Edits to a helical minibinder against a Urinicoccus flavodoxin

The target is a protein from Urinicoccus annotated as a flavodoxin, a family of small electron carriers.

Target sequence: MKGLVLYSSRTGRTRKLARGLYEKLKDWDVDIQDTKDKPNIEAYDTIFLGFWAYKATIDPSVEKILDQLKGKDVYVFGTLAYYDDSDHAYRVRTNAIQAVEDHGARCIGSFITMGGLDQARVEAKKQAKRPLKHPLTKASLMRYDLTKDYPTDVDIAYLAEKVNLKLKIMEESGGDL

The binder is a helical miniprotein of 79 residues.

Starting design: MRRRRRRLSRELRKELQRLIALDMLRLEERIDQFRKMAKRGDSEEARREFEYRRERTIERFFTVDKYGRLSWDFRLVLF

Backbone model:
């Protein structure tokens, strides 16, 4: 296996998760790159694809490179500015899996966790001159405040253990998921 | 995929136990944060949202069979 942790990050939340994962994959032949640096994806057989949730699915930077994932094993992971135990989070996870498989990849696993908006974006929502798609309420402000502290070190350790366990199972089974 | 029972190696069982322990820490962390959210929310609506979210969090990490037993679902954890 020659792997790449390939991530897109807007506020640093997904980067934190991707860097933490990479540090815990030292026993594997794995590199790490940001999608903005346009790495040579072709050189890798396994991609650990990090996204941030955008319109209930993968972000535009990840969307632009999906065709380059054809024929590869892909583990999708991501962050969303919403509760990670919600129906919305399940939808984001499902859409991410579907997106990579629609472009000819084999999805080998997934992980979605909270990763909040930065304060500049929250402030912009408070000062918006146009109607918001998602109105600011007491509940939404509380959600933004809670999710801003995520992902945590425990979330990172959990993702890394999920990935390591998956890779070990695949190694022992000759590639069976 | 073969349909016969697959035996996990000792190392894989050890890794699975570690994964379960981390999942429990994540659950505890989520429950604590929801509790803090309910205390800062001073309405019945905020309290009900906390209770709903806490219940959904528990359901996500475990399955409940028709006998009411909690079980760890490899497919939910590994995929």
């Amino acid at each position: 296996m020659k792997g790449l942790v390939l991530y897109s990050s807007r506020t640093g939340r997904t980067r934190k998760l991707a860097r933490g994962l990479y540090e815990k994959l030292k026993d594997w032949d794995v590199d790490i790159q940001d999608t903005k640096d346009k790495p040579n994806i072709e050189a890798y057989d396994t991609i650990f694809l990090g996204f941030w949730a955008y319109k209930a699915t993968i972000d535009p930077s990840v969307e632009k490179i999906l065709d380059q994932l054809k024929g590869k094993d892909v583990y999708v992971f991501g962050t969303l500015a919403y509760y990670d135990d919600s129906d919305h989070a399940y939808r984001v996870r499902t859409n991410a899996i579907q997106a990579v498989e629609d472009h000819g990849a084999r999805c080998i696993g997934s992980f979605i966790t909270m990763g909040g908006l930065d304060q500049a974006r929250v402030e912009a929502k408070k000062q918006a001159k146009r109607p918001l798609k998602h109105p600011l309420t007491k509940a939404s402000l509380m959600r933004y405040d809670l999710t801003k502290d995520y992902p945590t070190d425990v979330d990172i350790a959990y993702l890394a253990e999920k990935v390591n366990l998956k890779l070990k199972i695949m190694e022992e089974s000759g590639g069976d998921l | 995929m073969r349909r016969r029972r697959r035996r996990l190696s000792r190392e894989l069982r050890k890794e699975l136990q570690r994964l379960i322990a981390l999942d429990m820490l994540r659950l505890e962390e989520r429950i604590d944060q929801f509790r803090k959210m309910a205390k800062r929310g001073d309405s019945e609506e905020a309290r009900r949202e906390f209770e709903y979210r806490r219940e959904r969090t528990i359901e996500r990490f475990f399955t409940v069979d028709k006998y009411g037993r909690l079980s760890w679902d490899f497919r939910l954890v590994l995929f």

The site on the target is largely helical, with contributions from loops and strands. It offers an acidic patch at D84, D85 and D155, aromatic rings at Y83, Y150 and Y158, and nonpolar side chains such as M142, L146, L165 and I169. The binder lays its first helix along this surface, while its second helix approaches the target loop around Y83. All structures and outcomes here are predictions, and none has been checked by experiment. Each step makes an edit to the incumbent, the best design so far, and is judged against it.

The first step is E29Q, in the binder's first helix. E29 hydrogen-bonds to and rests against the target's T152, with its negative charge close to that of the target's D155. Predicted binding is stronger, and the edited design becomes the incumbent. Q29 keeps the hydrogen bond and adds contact with the target's V154, although the binder's R26 and R30 lose their hydrogen bonds to the target's T113. The likely benefit is relief of repulsion, since an amide can hydrogen-bond much as a carboxylate does without bringing negative charge to an acidic surface.

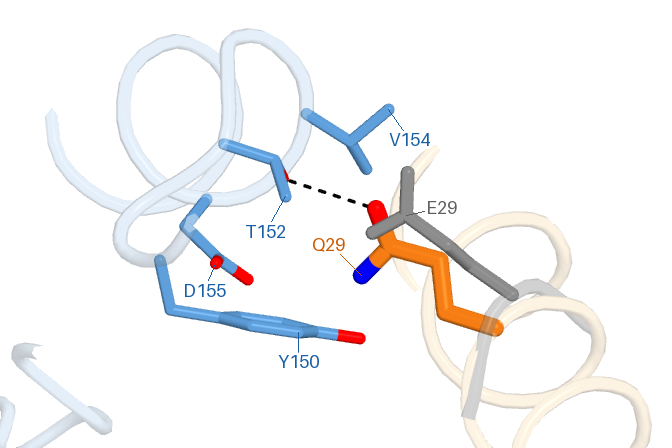
E29Q beside the target's Y150, T152, V154 and D155, with the old side chain in gray, the new one in orange and target residues in blue. Here and below, any dashes link polar atoms that lie close in one sampled model; only those that persist from model to model count as bonds in the text.

Next comes G41S, in the loop after the binder's first helix, where the glycine only grazes the target's M142. The design ranks higher and takes over as incumbent, now carrying both E29Q and G41S. The serine makes scarcely more contact with M142, so direct interactions do not explain the gain. Serine is less flexible than glycine and may steady the loop; elsewhere, the binder's R26 settles against the target's V154 and D155.

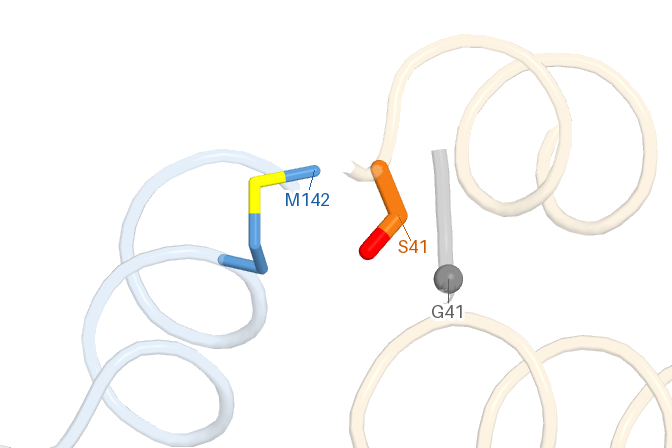
G41S with the target's M142.

R26W alters the middle of the first helix. The binder's R26 forms salt bridges with the target's D84 and D155 and lies against F111, V154 and Y158. The variant is expected to be a weaker binder and is set aside. W26 hydrogen-bonds to D155 and still meets Y158, but the salt bridges and the contacts with F111 and V154 are gone. A neutral, rigid ring system seems a poor substitute for a flexible chain that delivers positive charge to the aspartates.

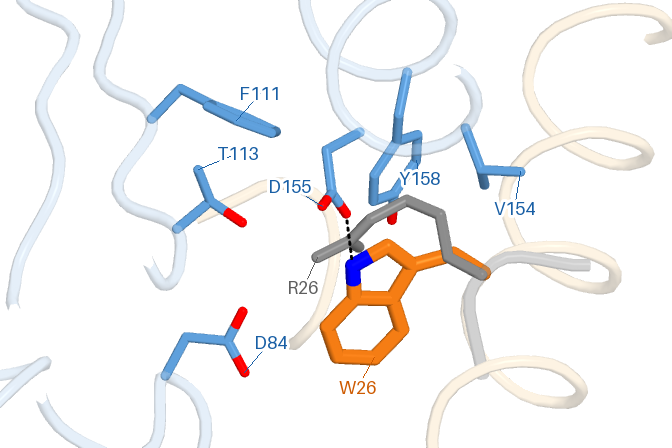
R26W among the target's D84, F111, T113, V154, D155 and Y158.

F34Y adds a hydroxyl to a binder ring that sits against the target's Y83 and L146. The prediction is essentially unchanged, and the incumbent stays. Y34 keeps the same partners and makes no new hydrogen bond to the target. The ring common to both residues probably does the work, with the hydroxyl simply tolerated.

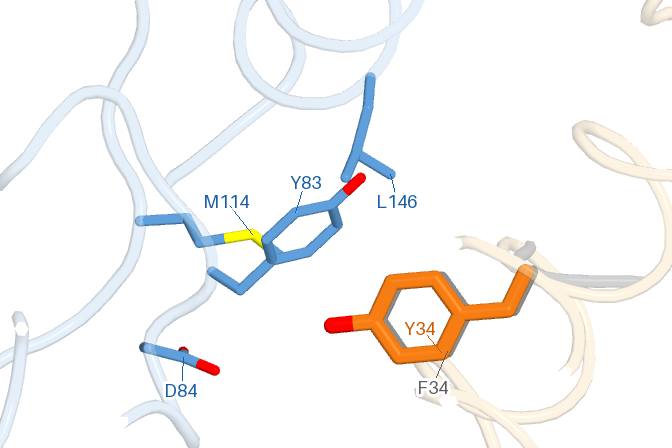
F34Y with the target's Y83, D84, M114 and L146.

L19A shortens a first-helix leucine that lies across the target's Y158, E161 and K162. The design ranks about level with the incumbent and is not kept. A19 reaches only E161, while the backbone of the binder's tail picks up hydrogen bonds to the target's K162 and K166. Those may compensate, or the leucine may contribute less than its contacts suggest.

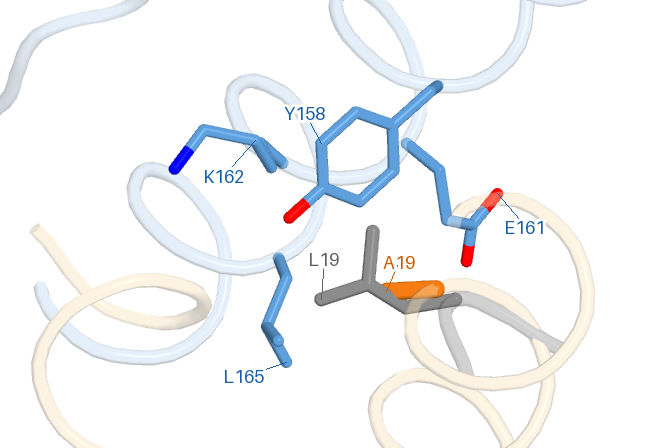
L19A with the target's Y158, E161, K162 and L165.

R26H returns to the binder arginine that pairs with the target's D84 and D155 and lies along F111, V154 and Y158. Predicted binding is far weaker, so R26 stays. H26 retains only the contact with Y158. Histidine is shorter than arginine and mostly uncharged at neutral pH, so it is poorly suited to bridging the aspartates. Both replacements point to a need for reach and positive charge, and tryptophan may lose less because it still hydrogen-bonds to D155.

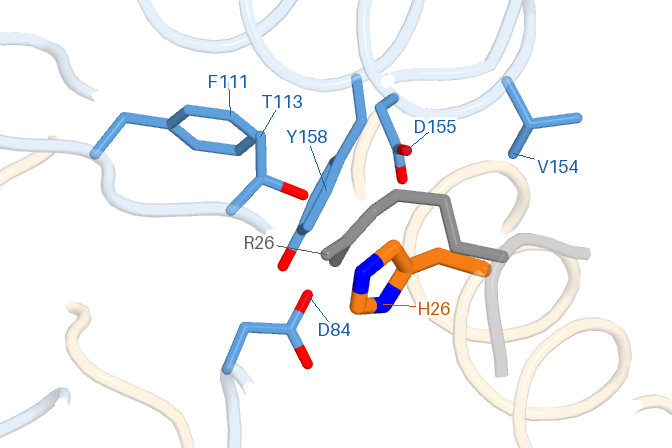
R26H among the target's D84, F111, T113, V154, D155 and Y158.

Near the start of the first helix, L12E puts an acid in place of a leucine nestled against the target's L165, K168, I169 and E172. It comes out neither ahead nor behind in the prediction, and the incumbent stands. E12 gives up that packing and sits near the like charge of E172. However, the binder's R6 now forms a salt bridge with E172, and its E15 leans on L165. This end of the interface appears able to rearrange, which may offset a change that looks unfavorable in isolation.

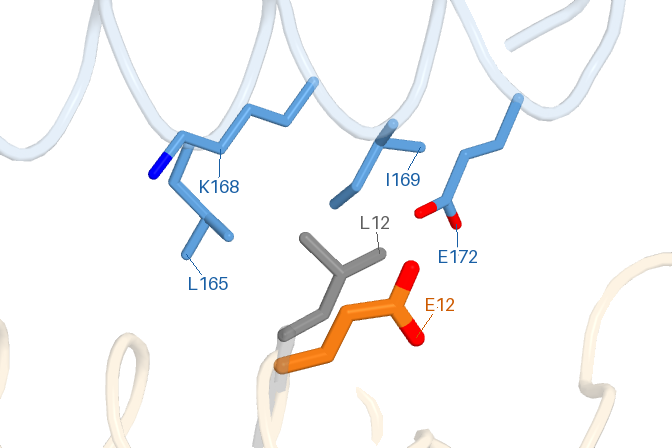
L12E with the target's L165, K168, I169 and E172.

E49I moves to the binder's second helix, where E49 both hydrogen-bonds to and rests on the target's Y83. The edit is expected to hurt and is dropped. I49 only brushes the target's Y83 and A139. The binder's A46 also loses contact with A139, and its R56 loses a hydrogen bond to the backbone of the target's D85. A short, branched hydrocarbon cannot supply the glutamate's hydrogen bond, and that loss plausibly loosens the second helix against the target.

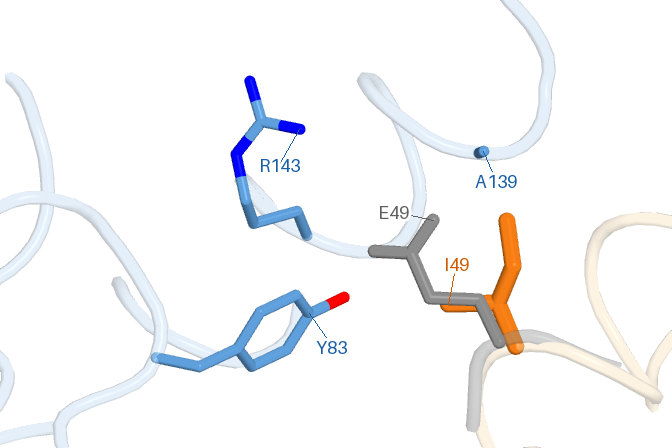
E49I with the target's Y83, A139 and R143.

L25V trims a first-helix leucine whose partner is the target's V154. The design ranks much as before and is not adopted. V25 still meets V154, so the smaller side chain seems adequate. The binder's R18 loses its salt bridge to the target's E161 while its R6 gains one to E172, with no net effect apparent.

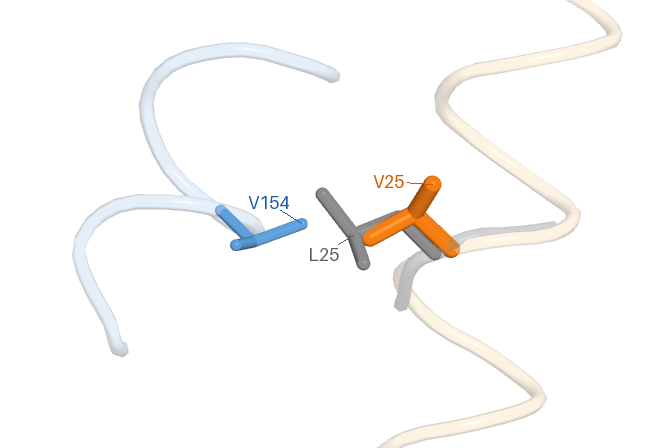
L25V with the target's V154.

E44A removes a charge from the binder's second helix, at a position with no lasting contact with the target. Predicted binding holds steady, and the incumbent is retained. A44 makes no lasting contact either, as suits a position outside the interface.

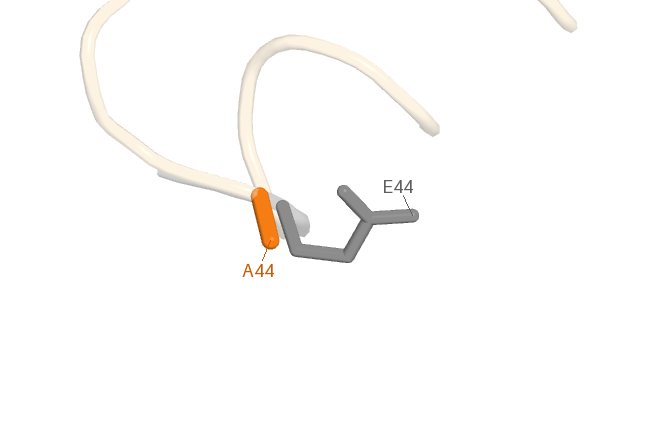
E44A, with no target residue near enough to be drawn.

R18K exchanges one basic residue for another in the first helix, where R18 lies against the target's E161 and forms a salt bridge with it. The prediction does not favor either version, so arginine remains. K18 preserves both interactions. Either long, positively charged side chain appears able to serve this glutamate.

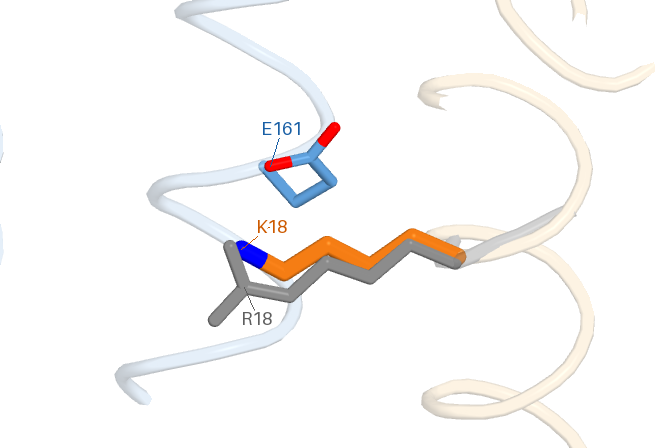
R18K with the target's E161.

L25A cuts further into the binder leucine that rests on the target's V154. The variant is expected to bind about as well as the incumbent, which is kept. A25 hardly reaches V154. With leucine, valine and alanine performing alike, this nonpolar contact probably contributes little.

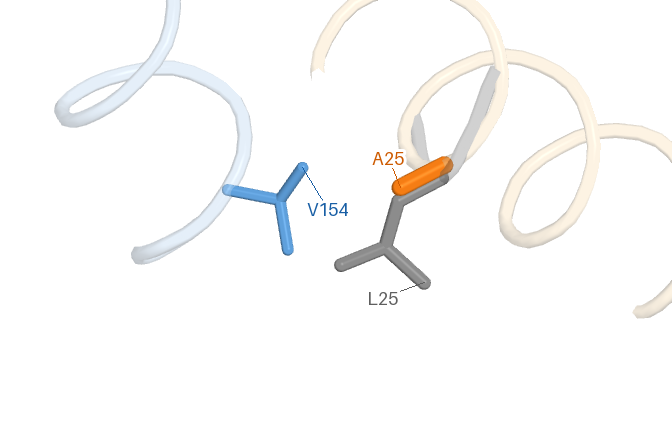
L25A with the target's V154.

M37L changes a methionine late in the first helix that packs against the target's M142 and L146. The ranking scarcely moves, and the edit is not carried forward. L37 covers the same residues, and the binder's S41 draws closer to M142. The patch seems to accept either nonpolar side chain of this size.

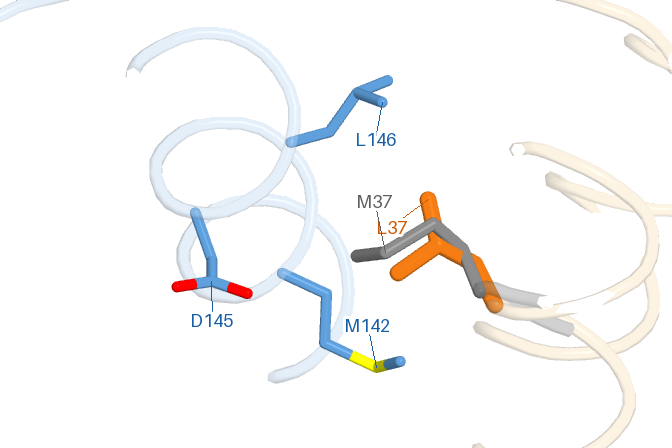
M37L with the target's M142, D145 and L146.

R53Y replaces a second-helix arginine that lies on the target's Y83 and hydrogen-bonds to the backbone of D85. The two designs come out even in the prediction, leaving the incumbent in place. Y53 loses the hydrogen bond but rests against the target's Y83 and S86. The ring's packing may make up for the lost polar contact, and positive charge appears dispensable here.

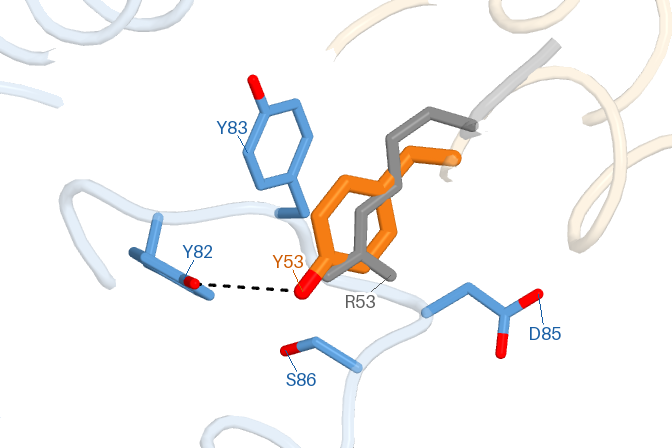
R53Y with the target's Y82, Y83, D85 and S86.

Q29N shortens the binder glutamine that hydrogen-bonds to the target's T152 and touches V154. Predicted binding is about the same, and Q29 stays. N29 loses the hydrogen bond and has only glancing contact with V154. This sharpens the reading of E29Q: both neutral amides serve, so removing the negative charge probably matters more than bonding to T152.

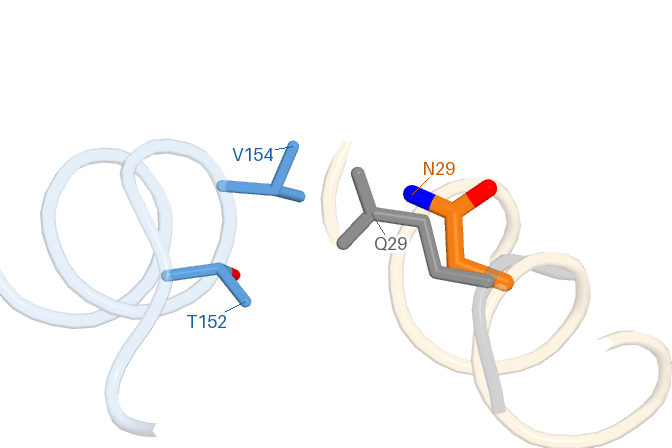
Q29N with the target's T152 and V154.

R40P alters the end of the binder's first helix, where R40 forms a salt bridge with the target's D145. The design comes out far behind in the prediction and is discarded. P40 has no lasting contact with the target. The binder's S43 and A46 also part from the target's K138 and A139, and its E49 loses the hydrogen bond to Y83. Proline removes the charge, lacks a backbone hydrogen for helical bonding and constrains the chain, so it may displace the following loop and helix. This edit alone cannot separate the lost salt bridge from the backbone effect.

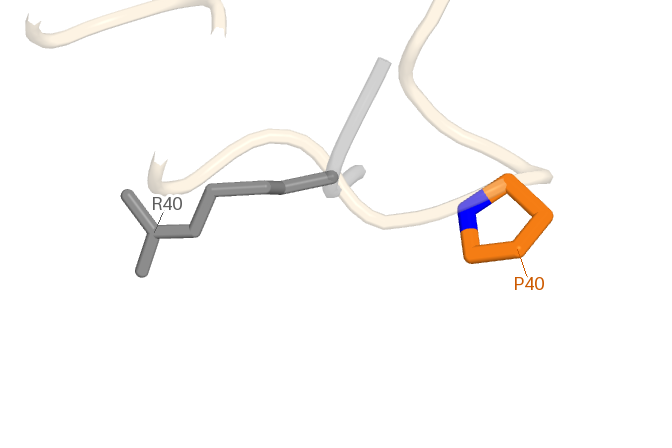
R40P, with the old binder laid onto the new pose and no target residue near enough to be drawn.

The best design overall carries E29Q and G41S. It ranks far higher than the starting design, and its interface is predicted with confidence.

Final design: MRRRRRRLSRELRKELQRLIALDMLRLEQRIDQFRKMAKRSDSEEARREFEYRRERTIERFFTVDKYGRLSWDFRLVLF

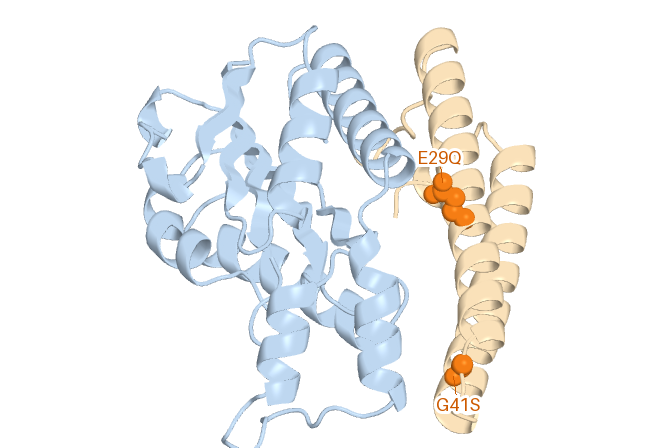
The whole final complex, with the target in pale blue, the binder in pale orange and the side chains that differ from the start as orange spheres.

The predictions favor a binder that answers the target's acidic patch with long, positively charged side chains. Binder position 26 wants arginine for the target's D84 and D155; the binder's R30 engages the same aspartates, though it is untested. Binder position 29 does better with a neutral amide than an acid. Glutamate at 49 is favored for its hold on the target's Y83, arginine at 40 pairs with the target's D145, and serine is preferred to glycine at 41.

Around this core the predictions are more permissive. The binder can use either phenylalanine or tyrosine at 34, methionine or leucine at 37, arginine or lysine at 18, and arginine or tyrosine at 53, while positions 12, 19, 25 and 44 tolerate the individual edits tried. The choices to avoid in the binder are tryptophan or histidine at 26, negative charge at 29, isoleucine at 49 and proline at 40.